# Nanobody substitutions against a bacteriophage protein

The target is a bacteriophage protein: MTALTADRNTPQRSGDNRSFPVKGATTVFAGAMVALDPTGMLVPASATATLKIVGRNERQIVNAGADGSVRADVKTGIFRFANSASTDVIALADIGSDCYAVDDQTVAKTSNSSARPVAGTIFDVDDQGVWVKFS

The starting binder is a nanobody, numbered sequentially rather than by an antibody scheme: QVQLVESGGGLVQPGGSLRLSCAASGFTFSDYNMNWYRQVPGQGLEWVTSILDDGGTLYADSVKGRFTVSRDNPKSTVSLQMNSLKPEDTGVYYCMAFNYYDYQNQHWGQGTQVTVSS

Computed backbone of the complex, before any changes:
Amino acid sequence: MTALTADRNTPQRSGDNRSFPVKGATTVFAGAMVALDPTGMLVPASATATLKIVGRNERQIVNAGADGSVRADVKTGIFRFANSASTDVIALADIGSDCYAVDDQTVAKTSNSSARPVAGTIFDVDDQGVWVKFS
Amino acid sequence: QVQLVESGGGLVQPGGSLRLSCAASGFTFSDYNMNWYRQVPGQGLEWVTSILDDGGTLYADSVKGRFTVSRDNPKSTVSLQMNSLKPEDTGVYYCMAFNYYDYQNQHWGQGTQVTVSS
């Protein structure tokens, strides 16, 4: 690998919308927080350490067939999800820190001993939930 | 050029064993999760097992305890030891490589046929 010695024509695209193949026998709901599993198939977010969160799913997709037989559109950006309760409640002091996925609509303050994947960065908190920034 | 080449398929009697291999080139092998899928006649593509970049393994319930996946990073190979084979294990077995940071981002082999029949 070598650093540049001249200008590079680096391609650009809109960066907030991507398409992913959906896991077989899986439904992803519109508005859900969604993730890639270790095979690169899209699933609802959950407290599963191997998941990589990729954003908000835009339309309900039902894949009754094999892995990847349908695709879903996913957006990055800043979206509001449900806060956790008790010791995992996200507060204003947590703005700027990572939050963690509990399920496809809920974020938490802690990783629960690395059982939860990172959801995104806490952008803001209000009485309706947590504004999560997905990159 | 990314390339995945499966080998080791064949005809085997029920209860027998086979060992599949997948040779990889054209990418940094140690950064990828390696996956085995199979296409069973009359069914769609079915996930069988994964071995993650950190060595962790995952198995479909239908193969757990019978199949063992392994990787050899210096040789850029992943292997699938298949024991106690059943007729329902018949299919074309595909190797697949995935890394979240490899844009667009599943690399597939051409497959190797496994037939379990009396």

All structures and effects on binding described here are computed, not measured.

## Trial 1: Positions 58 and 103

Glutamate in place of both Leu58 and Tyr103 in the binder is predicted to weaken binding. Leu58 rests against target Pro38, while Tyr103 has no lasting contact. The variant cannot be placed reliably on the target, perhaps because a charged carboxylate is a poor partner for proline's nonpolar ring. The starting sequence remains the working design.

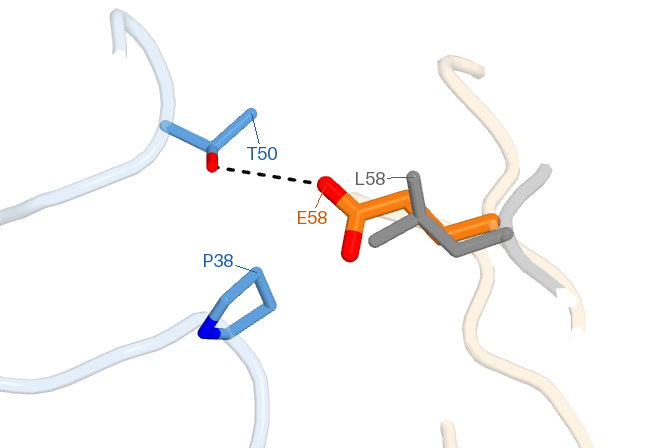
Glutamate in place of Leu58 near target Pro38 and Thr50, with the old side chain gray, the new one orange and target residues blue. Dashes in these pictures mark polar contacts in a single prediction; the description keeps to bonds found in a majority of the models.

## Trial 2: Positions 50 and 98

With tyrosine in place of both Ser50 and Phe98, predicted affinity decreases. Binder Ser50 only grazes target Thr39, and Phe98 lies against target Thr39 and Gly40. The variant's binding position is uncertain, but a much larger side chain and an extra hydroxyl may crowd this loop. Neither is kept.

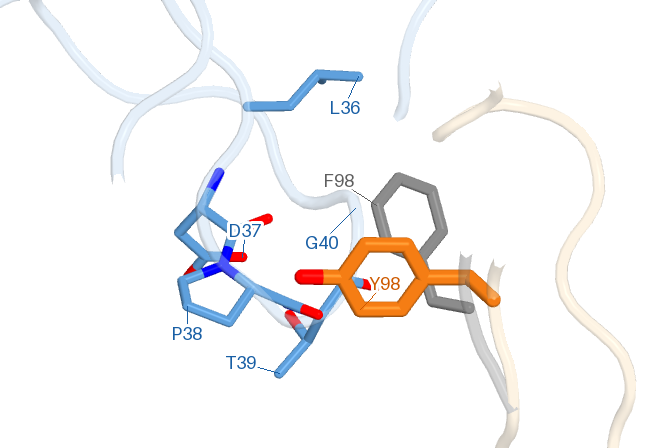
Tyrosine in place of Phe98, overlaid on the earlier pose, with target Leu36 through Gly40.

## Trial 3: Positions 103 and 106

With isoleucine in place of Tyr103 and methionine in place of Gln106, the modelled interface improves. Gln106 hydrogen-bonds to the backbone of target Thr39, whereas Met106 settles against target Gly40 and Met41. Position 103 has no lasting contact before or after. Nonpolar packing may more than repay the lost hydrogen bond, although the two substitutions cannot be judged separately. Both enter the working design.

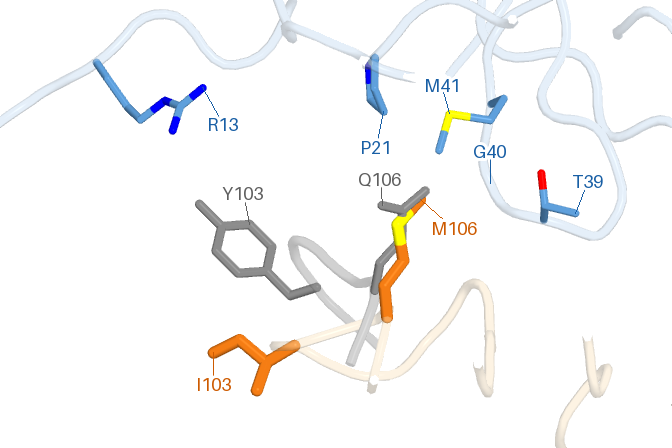
Methionine in place of Gln106 and isoleucine in place of Tyr103, with target Thr39, Gly40 and Met41.

## Trial 4: Positions 35 and 106

Isoleucine in place of Asn35 and valine in place of Met106 sharply reduce predicted binding. Asn35 touches target Thr39, and Met106 reaches target Gly40 and Met41. No dependable complex emerges. Both replacements branch close to the backbone and may fit this loop awkwardly. The working design stands.

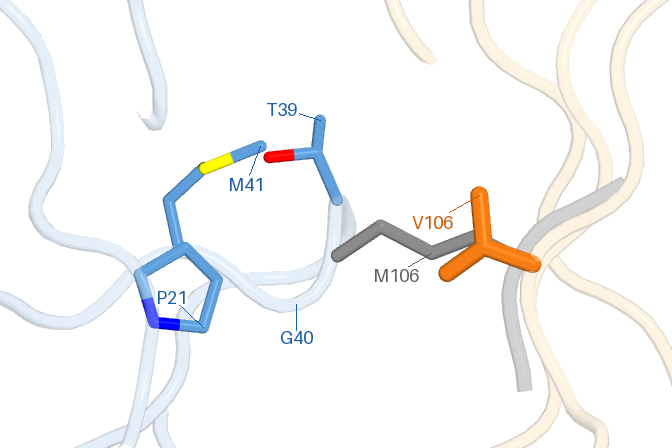
Valine in place of Met106, overlaid on the earlier pose, with target Pro21, Thr39, Gly40 and Met41.

## Trial 5: Positions 58 and 96

A variant with methionine in place of Leu58 and glutamate in place of Met96 is much less likely to bind, by the model. The original residues meet target Pro38 and Thr39 respectively; the new contacts are unresolved. Burying a charge beside Thr39 could be costly, since glutamate must shed its water. Both substitutions are dropped.

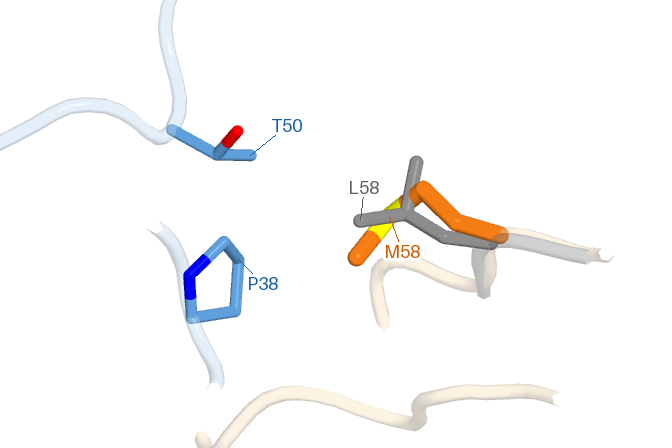
Methionine in place of Leu58, overlaid on the earlier pose, with target Pro38 and Thr50.

## Trial 6: Positions 52 and 98

Tyrosine in place of Leu52 and leucine in place of Phe98 are predicted to weaken binding greatly. Leu52 bridges target Pro38 and Thr50, while Phe98 now covers target Pro38 through Gly40. The variant has no reliable placement. Tyrosine may be too bulky, or leucine may lack the broad, flat face that phenylalanine offers the loop. Neither is retained.

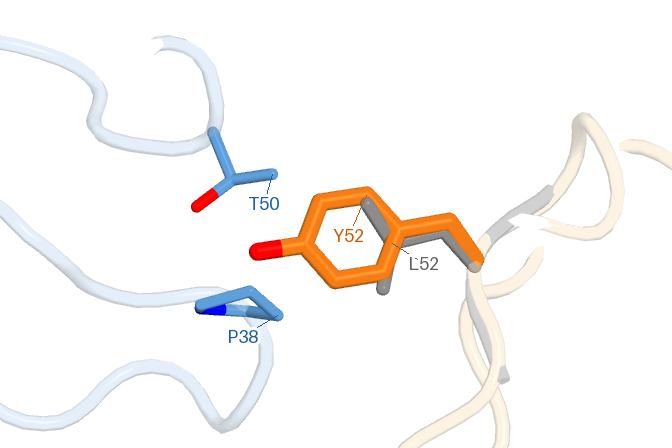
Tyrosine in place of Leu52, overlaid on the earlier pose, with target Pro38 and Thr50.

## Trial 7: Positions 98 and 106

With tyrosine in place of both Phe98 and Met106, the modelled interface deteriorates severely. Both original residues contact target Gly40, and where their replacements sit is unclear. Glycine lets neighbours approach the backbone closely, so added bulk and hydroxyl groups may be hard to accommodate. The working design is unchanged.

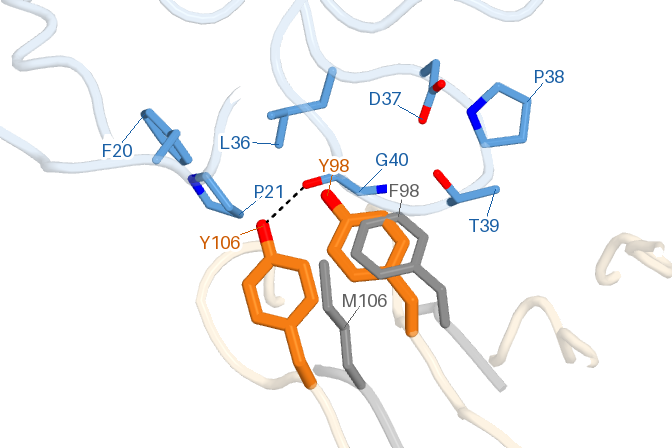
Tyrosine in place of Phe98 and Met106, with target Phe20, Pro21 and Leu36 through Gly40.

## Trial 8: Positions 100 and 101

With arginine in place of Tyr100 and isoleucine in place of Tyr101, predicted affinity decreases steeply. Tyr100 lies on the target's strand residues Leu36 and Val54, while Tyr101 brushes target Lys52. The model finds no convincing arrangement. Arginine's positive charge plausibly suits neither that hydrophobic patch nor the nearby lysine. The pair is discarded.

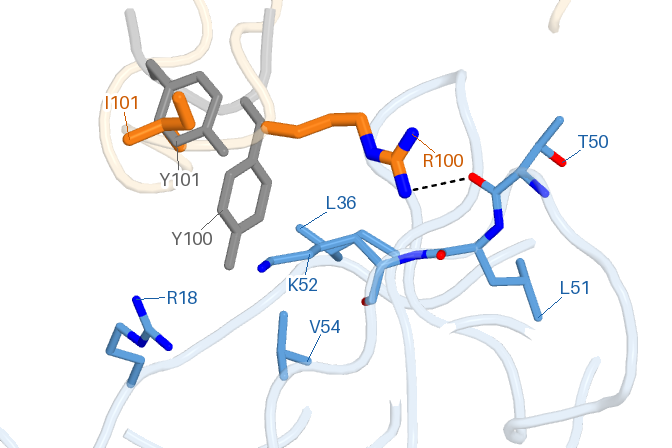
Arginine in place of Tyr100 and isoleucine in place of Tyr101, with target Leu36, Lys52 and Val54.

## Trial 9: Positions 35 and 96

Threonine in place of Asn35 and serine in place of Met96 reduce predicted binding. Thr35 preserves the contact with target Thr39, but the short Ser96 loses methionine's hold on it. Elsewhere, binder Phe98 gains target Leu36, and Ile103 gains target Phe20 and Leu36. However, binder Leu52 leaves target Thr50, and Tyr100 leaves Leu36. The losses appear to outweigh the gains, and the working design stays.

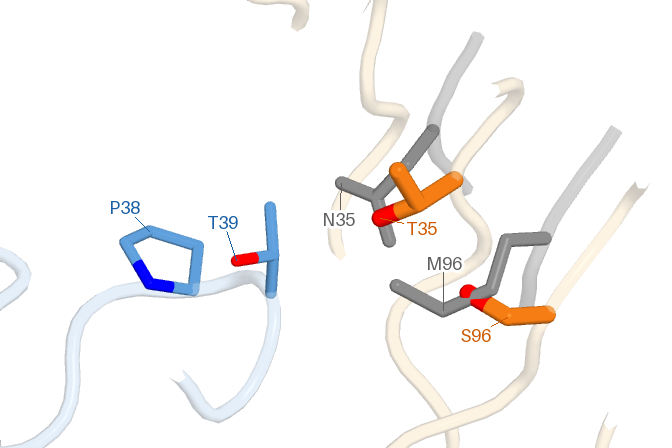
Threonine in place of Asn35 and serine in place of Met96, with target Pro38 and Thr39.

## Trial 10: Positions 52 and 58

Tryptophan in place of both Leu52 and Leu58 makes the nanobody far less likely to bind, by the model. The leucines share target Pro38, and Leu52 also meets target Thr50. The variant cannot be positioned with confidence; two large indole rings may overfill the space around the proline. The leucines remain.

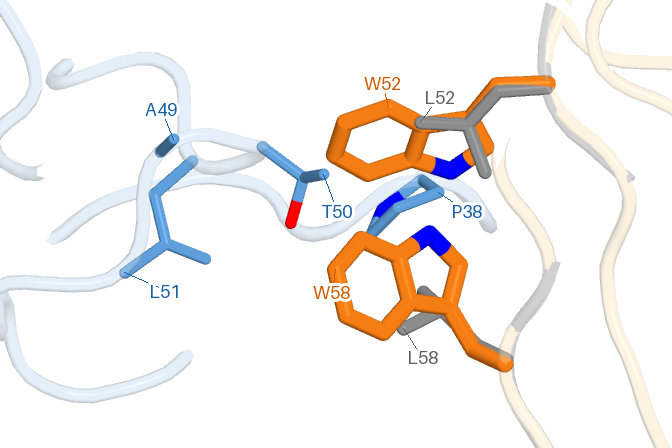
Tryptophan in place of Leu52 and Leu58, overlaid on the earlier pose, with target Pro38, Ala49, Thr50 and Leu51.

## Trial 11: Positions 33 and 98

With tryptophan in place of Asn33 and serine in place of Phe98, predicted binding is greatly reduced. Asn33 hydrogen-bonds to the backbone of target Pro38, in the loop that Phe98 covers. The new geometry is uncertain, but tryptophan probably cannot reproduce that bond, and serine offers little packing surface. Neither goes forward.

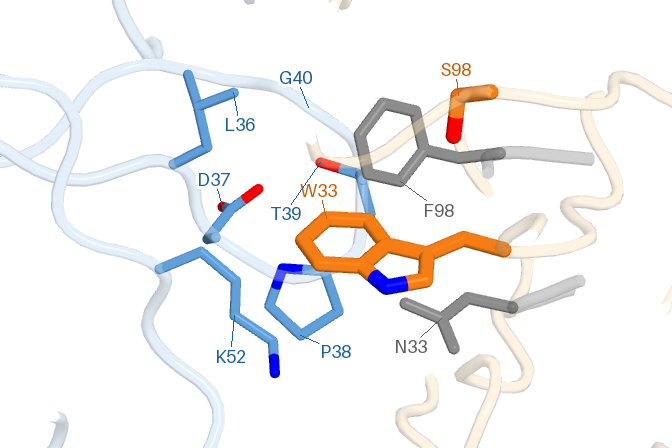
Tryptophan in place of Asn33 and serine in place of Phe98, with target Leu36 through Gly40 and Lys52.

## Trial 12: Positions 58 and 100

Tryptophan in place of Leu58 and phenylalanine in place of Tyr100 are predicted to weaken binding. Position 58 trades target Pro38 for Thr50. Position 100 keeps target Leu36 but exchanges Val54 for Lys52. Reduced coverage of the proline could explain the result, as could the missing tyrosine hydroxyl. The working design is retained.

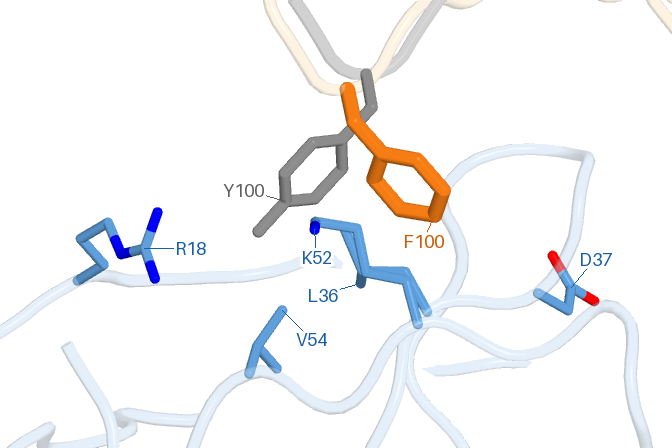
Phenylalanine in place of Tyr100, with target Leu36, Lys52 and Val54.

## Trial 13: Positions 98 and 100

With tyrosine in place of Phe98 and alanine in place of Tyr100, the modelled interface deteriorates markedly. No trustworthy complex results. Alanine removes the ring that meets target Leu36 and Val54, while Tyr98 adds a polar group to the ring covering target Pro38 through Gly40. Either could disrupt packing, and both are set aside.

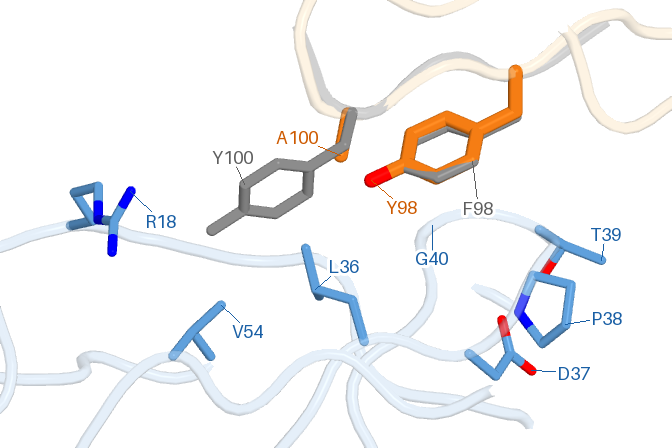
Tyrosine in place of Phe98 and alanine in place of Tyr100, with target Leu36 through Gly40 and Val54.

## Trial 14: Positions 101 and 106

With serine in place of Tyr101 and leucine in place of Met106, predicted affinity increases substantially. Ser101 gives up a faint contact with target Lys52. Leu106 only skims target Pro21, Thr39, Gly40 and Met41, where methionine rests more firmly on the last two. These local contacts do not explain the gain.

Elsewhere, binder Phe98 gains target Leu36 as Tyr100 leaves it, and Ile103 reaches target Phe20 and Leu36. The substitutions may let CDR3, the binder loop carrying these residues, settle differently. Similar shifts accompany the decline in trial 9, so they are not sufficient alone. Both substitutions join the working design.

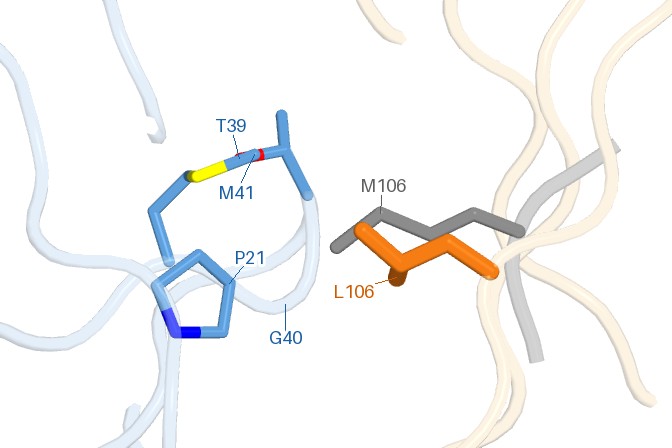
Leucine in place of Met106, with target Pro21, Thr39, Gly40 and Met41.

## Trial 15: Positions 98 and 100

Leucine in place of both Phe98 and Tyr100 is predicted to weaken binding severely. Phe98 now spans target Leu36 and Pro38 through Gly40. Tyr100 lies against target Pro38 and Lys52 and hydrogen-bonds to the backbone of target Thr50. The variant's placement is unresolved, but leucine has neither a flat ring nor a hydroxyl, suggesting that hydrophobicity alone is insufficient. The aromatic residues stay.

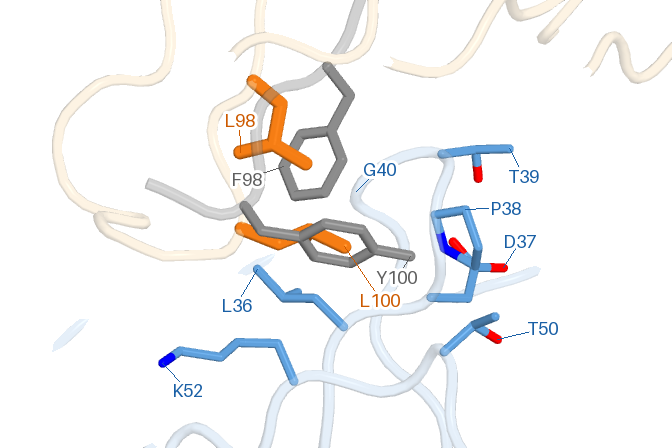
Leucine in place of Tyr100 and Phe98, with target Leu36 through Gly40, Thr50 and Lys52.

## What the predictions favor

The best design comes from trial 14 and carries Ser101, Ile103 and Leu106. Its interface is modelled with confidence, and its predicted binding is greatly improved over the start.

Final sequence: QVQLVESGGGLVQPGGSLRLSCAASGFTFSDYNMNWYRQVPGQGLEWVTSILDDGGTLYADSVKGRFTVSRDNPKSTVSLQMNSLKPEDTGVYYCMAFNYSDIQNLHWGQGTQVTVSS

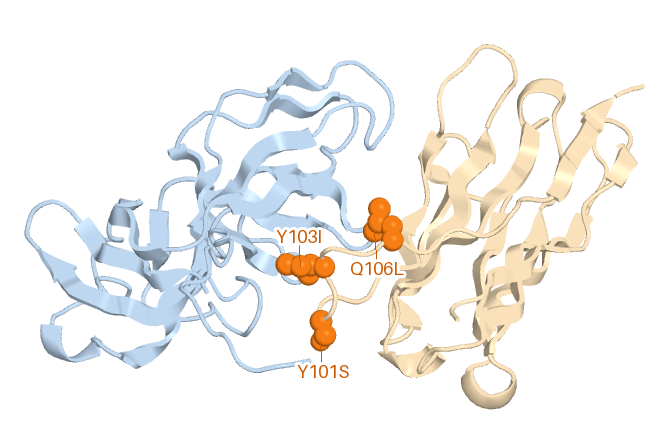
The final complex, with the target pale blue, the binder pale orange and side chains that differ from the start as orange spheres.

The predictions favor a close fit around the target's Pro38–Thr39 loop. On the binder, Leu52 and Leu58 give the proline medium-sized nonpolar partners, and the small, polar Asn33 bonds to its backbone. Asn35 and Met96 sit against Thr39. Framework Tyr37, never varied, hydrogen-bonds to target Thr39 and Asp67.

In CDR3, the favored residues are an aromatic Phe98 across that loop and a Tyr100 that both packs and hydrogen-bonds. Hydrophobic Ile103 extends the interface to target Phe20, Leu36 and Lys52, and Gln104 meets target Arg18. A small residue at 101 together with leucine at 106 is also favored, perhaps indirectly.

Because every substitution comes paired with another, individual effects remain inferences. With that limit, the predictions argue against charges at binder positions 58, 96 and 100, large rings at 33, 50, 52 and 58, and shortening Met96. They also favor leaving Phe98 and Tyr100 intact, since every variant replacing either has weaker predicted binding.